# A charged helix with a greasy stripe: designing a binder for a DUF302 domain

The target is a DUF302 domain-containing protein from unclassified Thermoplasmatales. The site is mainly one helix, running from Glu110 to Ser125, flanked by a strand (Leu5 to Arg8) and by Lys95 and Lys108 in loops. It poses a mixed chemical problem. Leu117, Ile120 and Gly121 offer a nonpolar stripe, but lysines (Lys114, Lys118) and acids (Glu110, Glu124) crowd around it. A binder must bury grease against the stripe while matching charge at its borders. All structures and binding effects described here are computed predictions, not measurements.

Target sequence: MPDGLYYREFASPFEKVLEDVKSKLVDSGFTVFAVIDHRKAAASVGMDMFPATVIIFGNPAGGTNLMKESPTMAIDMPSRILVLGNGATKVFFNKMEYVKERHSPGEKSEIGSKFDLKVIGLLESLA

The starting binder is an 85-residue minibinder that meets this site with its helices 1 and 3.

Starting binder sequence: SLRELFREVTEITIDAARNLSKLPSPEERRAALRRLRRRADQARARLQQAQEQGGGESEEELEDYEEILELFFNIYNPLRRRFGN

A model of the two together, with the target as the first chain:
Amino acid sequence: MPDGLYYREFASPFEKVLEDVKSKLVDSGFTVFAVIDHRKAAASVGMDMFPATVIIFGNPAGGTNLMKESPTMAIDMPSRILVLGNGATKVFFNKMEYVKERHSPGEKSEIGSKFDLKVIGLLESLA
Amino acid sequence: SLRELFREVTEITIDAARNLSKLPSPEERRAALRRLRRRADQARARLQQAQEQGGGESEEELEDYEEILELFFNIYNPLRRRFGN
């Protein structure tokens, strides 16, 4: 398992988990900026791909404060969740603590850690 | 300090969410959940004391710590349902 990823497996089918994650993020006050469907992109060039969708989401107030702490973090923001349908449906979250470590090694961020708690809590609340 | 305690609770909660399922036995997973809960309960007790007596923390800091406890339970409760018994 790569460093910096939160991970959870689901029994539900890919499409249900994807929709549940998107809905939970919006209901929790996050903005979904983009949804990147890698399978659809592969199909557009004639290639086969397992379902893999990236949700790009965030909270501008929290994101602004993190970028003020470490301006280069903007290249890695906003935050990302991957819903993966290669076998059982899996959800990965790219933790903000990990992103912060990339840009300011050894410096902890209470903002990033609290953001991670919030997102992980949302994901853990899904059935 | 209160700040250090809440930082620790945050860190161990995030770690548990990622790593609890990787512990080799149900007994080890349950023990980890009990340790996690005890630490959170300690943090809650010290927050309550600081709120009642004042301890140098700003109102914003105390509100932030209350939010962290709420977020802790949003993770802990589902983990307990999946791994607690």

## Helix 3 against Leu117, Ile120 and Gly121

The first design carries R3A+E11D+I68T+I75E. In the parent sequence, binder Arg3 forms a salt bridge with target Glu110, Glu11 makes slight contact with Lys108, Ile68 grazes Leu117, and Ile75 packs against Leu117, Ile120 and Gly121. If the binder takes on these four substitutions, its engagement with the target is likely to be severely impaired. The model finds no reliable placement for it, and the parent sequence stands. A plausible reason is that I75E puts a charge where the target is nonpolar, though the four changes cannot be separated.

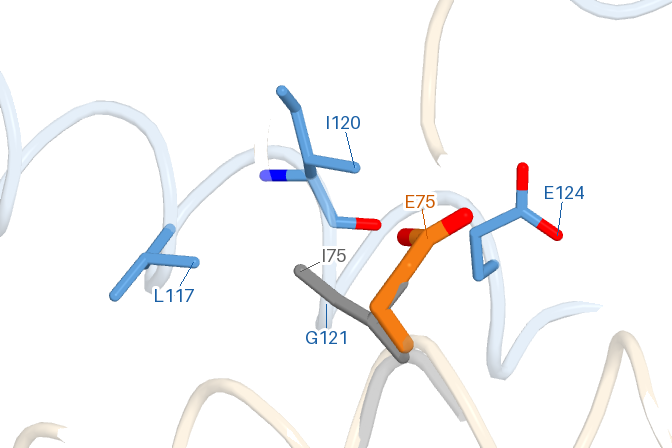
I75E laid onto the earlier design's pose, with the old side chain in gray, the new one in orange and target residues Leu117, Ile120, Gly121 and Glu124 in blue. Throughout, dashed lines are the polar contacts of just the one model drawn; the description keeps to bonds found in a majority of the models.

The next design combines I14L+E67D+I75L+L79T. Binder Ile14 packs on target Lys95, Ser113, Leu117 and Ile120; Glu67 forms a salt bridge with Lys114; Ile75 covers the nonpolar stripe; and Leu79 lightly touches Glu124. Evaluated with all four, this binder is predicted to bind far more weakly than the parent sequence, which is retained. Again no dependable pose emerges, so there are no new contacts to interpret. The shorter acid at 67 and the more polar residue at 79 may both contribute, but nothing here isolates them.

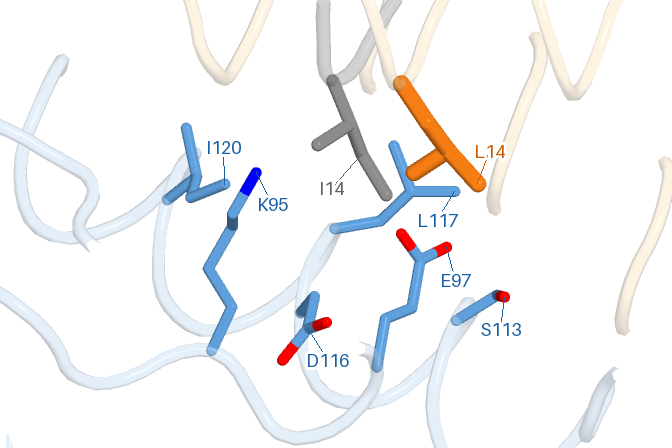
I14L laid onto the earlier design's pose, near target residues Lys95, Ser113, Asp116, Leu117 and Ile120.

I75L is then tried alone, replacing the isoleucine that packs on Leu117, Ile120 and Gly121. Under this substitution, the interface with the target is expected to become stronger, and Leu75 is carried forward. Leu75 keeps all three contacts and adds Glu124, while binder Ile14 gains Asp116 and both Ile68 and Leu71 gain Lys114. The likely reason is that leucine, equally nonpolar but differently branched, fits this surface better.

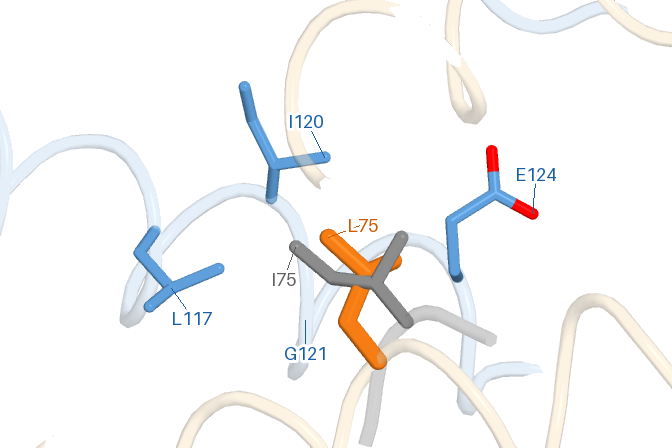
I75L beside target residues Leu117, Ile120, Gly121 and Glu124.

The following design pairs L75W+R82E. Leu75 makes the four contacts just described; binder Arg82 forms a salt bridge with target Glu124 and packs on Arg8, despite the like charge. If the binder takes on this pair, its engagement with the target is likely to be badly impaired, and the parent sequence is kept. The prediction gives no trustworthy binding pose. The bulk of tryptophan and the acid now facing Glu124 are both reasonable suspects.

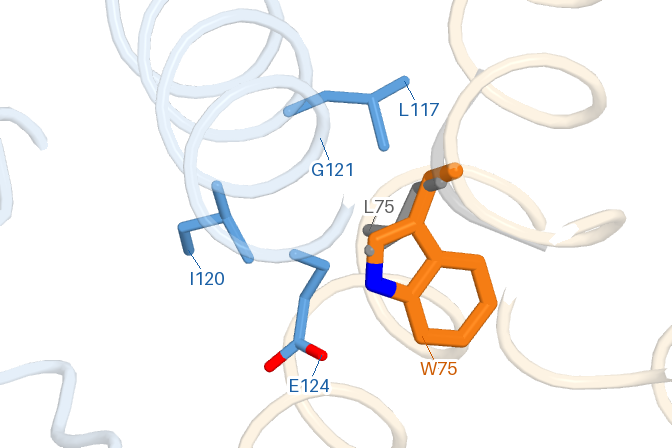
L75W laid onto the earlier design's pose, near target residues Leu117, Ile120, Gly121 and Glu124.

## Helix 1 beside Lys95 and Tyr6

R18Q+I68V changes one residue on each helix. Binder Arg18 sits near target Lys95, a like charge, and Ile68 packs on Lys114. Evaluated together, these substitutions give a binder predicted to bind more strongly than the parent sequence, and both are carried forward. Gln18 now hydrogen-bonds with Lys95, whereas Val68 only lightly touches Lys114 and Leu117. Relief of the charge repulsion probably helps, although the pair is not separated.

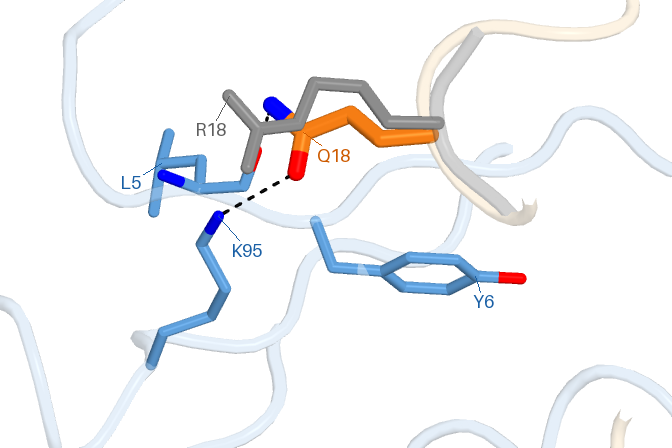
R18Q near target residues Leu5, Tyr6 and Lys95.

The next design has A17K+Q18I+L71T+R82N. Binder Ala17 lies lightly against target Tyr6, Ile120 and Glu124; Gln18 hydrogen-bonds with Lys95; Leu71 packs on Lys114, Leu117 and Lys118; and Arg82 pairs with Glu124. Under these four substitutions, the interface with the target is expected to become far weaker, so the parent sequence remains. No credible pose is produced. Q18I and R82N remove the means of making two polar contacts, which may matter, but the individual effects stay unknown.

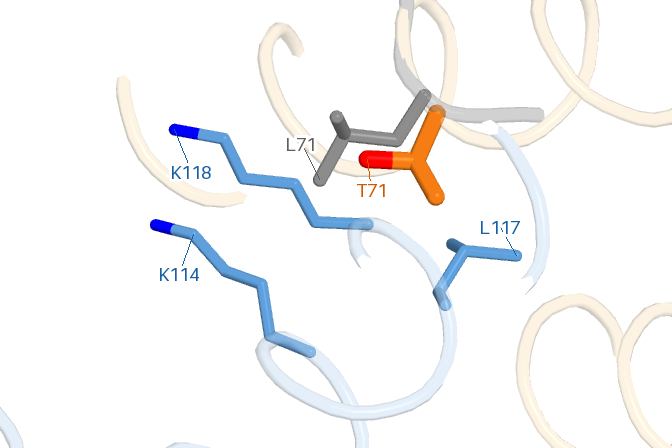
L71T laid onto the earlier design's pose, near target residues Lys114, Leu117 and Lys118.

I14L+L79F exchanges one nonpolar side chain for another at each position. Ile14 packs on target Asp116, Leu117 and Ile120, and Leu79 on Glu124. If the binder takes on both, its engagement with the target is likely to be greatly impaired, and neither is kept. Leu14 touches Ser113 but no longer Ile120, and Phe79 still packs on Glu124. Elsewhere, Leu75 loses Leu117 and Glu124. The altered shapes perhaps disturb the packing, yet the contacts hardly account for so large a drop.

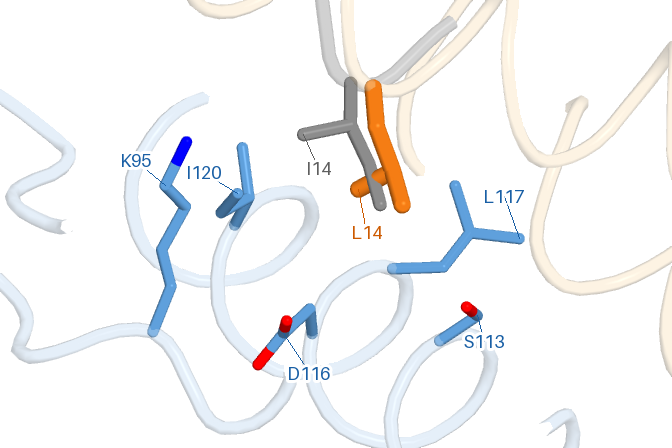
I14L beside target residues Lys95, Ser113, Asp116, Leu117 and Ile120.

## Position 71 over Lys114, Leu117 and Lys118

L71E is tested by itself. Leu71 packs on target Lys114, Leu117 and Lys118. Evaluated alone, this substitution gives a binder predicted to bind far more weakly than the parent sequence, which stays in place. Glu71 keeps Leu117 and Lys118 but loses its packing on Lys114. An acid near two lysines should be favorable on charge alone, so the contacts do not explain the result.

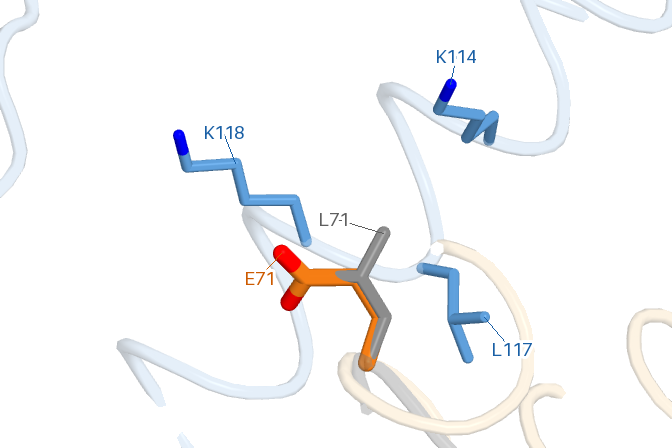
L71E beside target residues Lys114, Leu117 and Lys118.

L71E returns in L71E+L75V, which also trims Leu75, the residue spanning Leu117, Ile120, Gly121 and Glu124. Under this pair, the interface with the target is expected to become far weaker, and the parent sequence is unchanged. Glu71 again holds Leu117 and Lys118, but Val75 reaches only Ile120. The smaller valine probably covers too little of the stripe, on top of the loss already predicted for L71E alone.

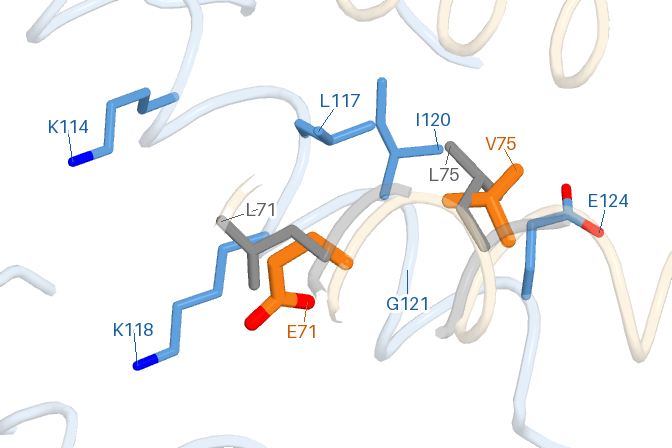
L71E and L75V near target residues Lys114, Leu117, Lys118, Ile120, Gly121 and Glu124.

## Both helices along the target helix

T13N+Q18R+F72S+L79D spreads polar changes over both helices. Binder Thr13 packs on target Leu117, Gln18 hydrogen-bonds with Lys95, Phe72 brushes Leu117, and Leu79 packs on Glu124. If the binder takes on all four, its engagement with the target is likely to be severely impaired; none is kept. The computation offers no settled pose. Like charges now fall near each other at two points, Arg18 with Lys95 and Asp79 with Glu124, a plausible but unisolated cause.

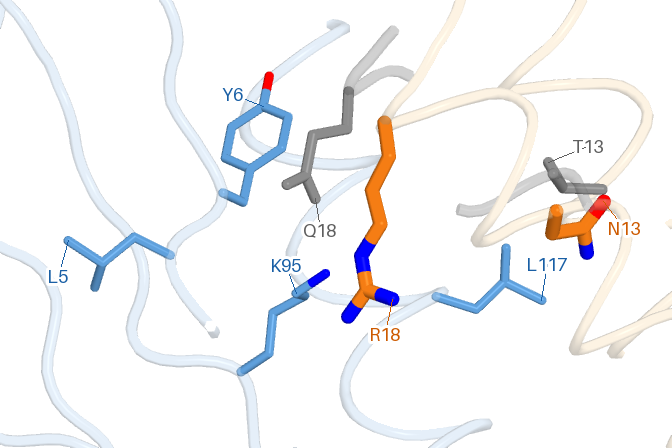
T13N and Q18R laid onto the earlier design's pose, near target residues Leu5, Tyr6, Lys95 and Leu117.

D64M+E67A+L79R+R82M alters the charged border of helix 3. Binder Asp64 and Glu67 both form salt bridges with target Lys114, Leu79 packs on Glu124, and Arg82 pairs with Glu124. Evaluated as a set, these substitutions give a binder predicted to bind far more weakly than the parent sequence, which is kept. The binding pose is again unresolved. Losing both acids that face Lys114 is a likely contributor, though not a proven one.

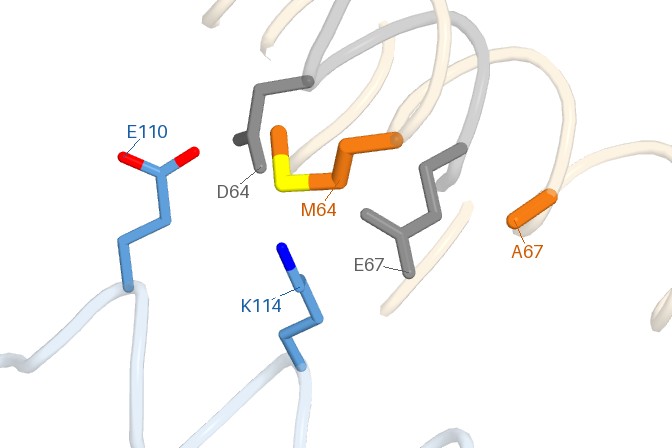
D64M and E67A near target residues Glu110 and Lys114.

## Position 75 and the Glu124 end

L75I restores the original isoleucine in the current background, where Leu75 packs on Leu117, Ile120, Gly121 and Glu124. Under this substitution, the interface with the target is expected to become weaker, and Leu75 stays. Ile75 gives up Glu124, and binder Arg3, Pro78 and Leu79 also lose contacts, while Gln18 gains Tyr6. As the reverse of the earlier gain, this suggests that leucine's shape suits the site better.

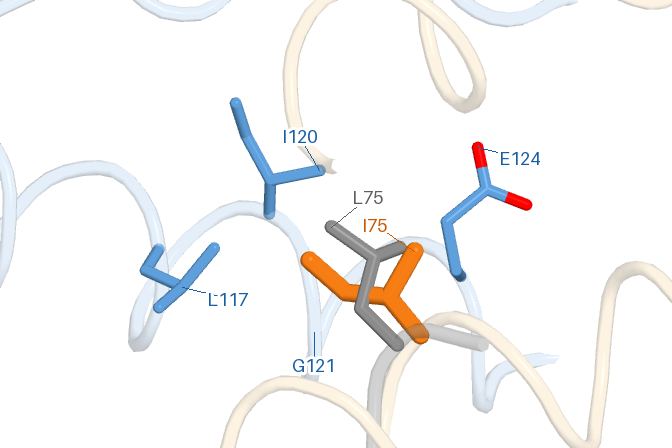
L75I beside target residues Leu117, Ile120, Gly121 and Glu124.

The next design makes mild-looking exchanges: T10S+D64E+V68Q+R82K. Binder Thr10 packs on target Ser113 and Leu117, Asp64 bridges to Lys114, Val68 grazes Lys114 and Leu117, and Arg82 pairs with Glu124 while packing on Arg8. If the binder takes on these, its engagement with the target is likely to be greatly impaired, and the parent sequence holds. Glu64 keeps its salt bridge, but Ser10 barely meets Leu117, and Lys82 loses Glu124 while remaining near the like-charged Arg8. That lost salt bridge may explain part of the drop.

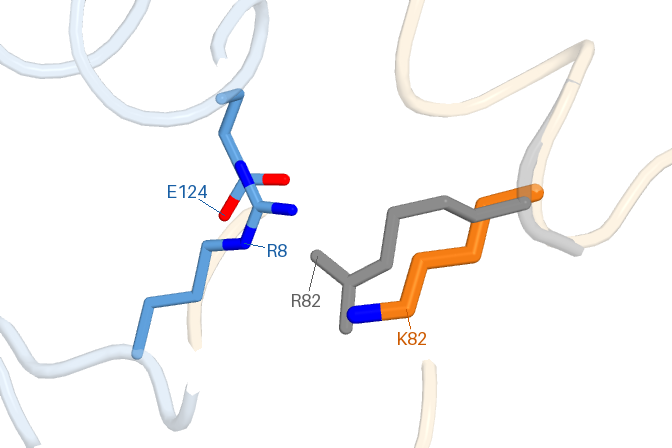
R82K beside target residues Arg8 and Glu124.

## Ala17 between the strand and the helix

A17Q enlarges a small residue that rests lightly against target Tyr6, Ile120 and Glu124. Evaluated alone, it gives a binder predicted to bind far more weakly than the parent sequence, so Ala17 remains. Gln17 actually packs on all three residues and hydrogen-bonds with Glu124. Meanwhile, binder Arg7 loses its salt bridge with Glu110, and Leu71 and Pro78 lose contacts. The larger side chain may well push the helices out of register with their other partners.

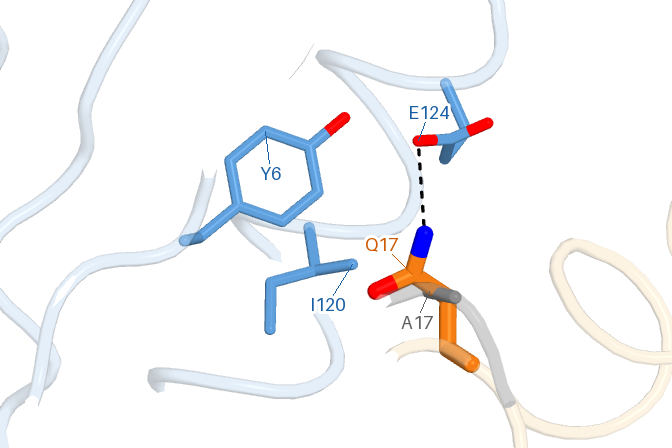
A17Q beside target residues Tyr6, Ile120 and Glu124.

## The Glu110 and Lys114 side

T13Y+V68D+L71E+L79R replaces residues that touch target Leu117 (Thr13), Lys114 and Leu117 (Val68, lightly), Lys114, Leu117 and Lys118 (Leu71), and Glu124 (Leu79). Under these four, the interface with the target is expected to become far weaker, and all are dropped. No convincing pose is found. Tyrosine's extra bulk at 13 is one possible cause, but the contacts cannot settle the matter.

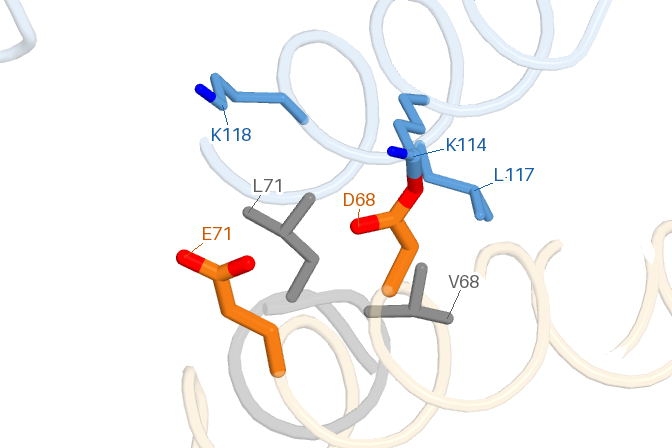
V68D and L71E near target residues Lys114, Leu117 and Lys118.

D64L+V68I+L71E+P78A also works on helix 3. Asp64 bridges to target Lys114, Val68 lightly touches Lys114 and Leu117, Leu71 packs on Lys114, Leu117 and Lys118, and Pro78 packs on Glu124 and Ser125. If the binder takes on all four, its engagement with the target is likely to be enhanced, and all are carried forward. Leu64 and Ile68 now both pack on Glu110 and Lys114, Glu71 keeps Leu117 and Lys118, and Ala78 keeps both its contacts. The added nonpolar packing from 64 and 68 may offset the cost predicted for L71E alone, but no single substitution can take the credit.

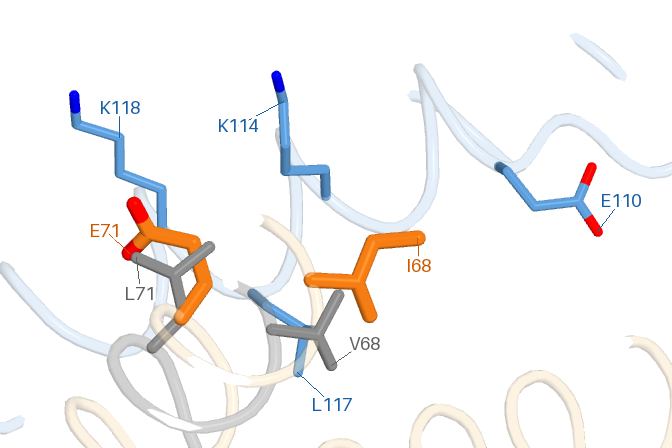
V68I and L71E near target residues Glu110, Lys114, Leu117 and Lys118.

This last design is the best overall, predicted to bind far more strongly than the starting binder. It differs from the start by R18Q, D64L, L71E, I75L and P78A; position 68 is isoleucine once more.

Final binder sequence: SLRELFREVTEITIDAAQNLSKLPSPEERRAALRRLRRRADQARARLQQAQEQGGGESEEELELYEEILEEFFNLYNALRRRFGN

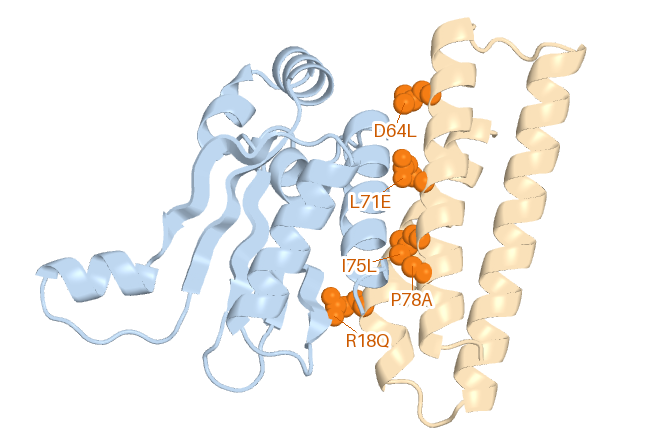
The whole final complex, with the target in pale blue, the binder in pale orange and the side chains that differ from the start as orange spheres.

## What this target wants from a binder

The predictions favor a nonpolar core with matched charges around it. Position 75 carries the clearest lesson: leucine is preferred to isoleucine in both direct comparisons, while valine, tryptophan and glutamate appear only in losing combinations. Ile14 and Thr13 also serve the Leu117 region, and their tested replacements fail, always in company. Position 17 should stay small, since glutamine alone is predicted to cost much even as it gains contacts.

At the borders, Arg7 suits Glu110, Glu67 suits Lys114, and Arg82 suits Glu124; every design that alters 67 or 82 fares far worse, though never through that change alone. Gln18 appears preferable to a positive charge near Lys95, with the same caution. Leu79 is best left nonpolar and unenlarged, as far as combined designs can show.

Positions 64, 68 and 71 should be judged together. Leucine, isoleucine and glutamate there belong to the best prediction, yet glutamate at 71 is harmful alone. The predictions advise against charge on the Leu117 stripe, like charges facing each other, and reading a single added contact as proof of a better binder.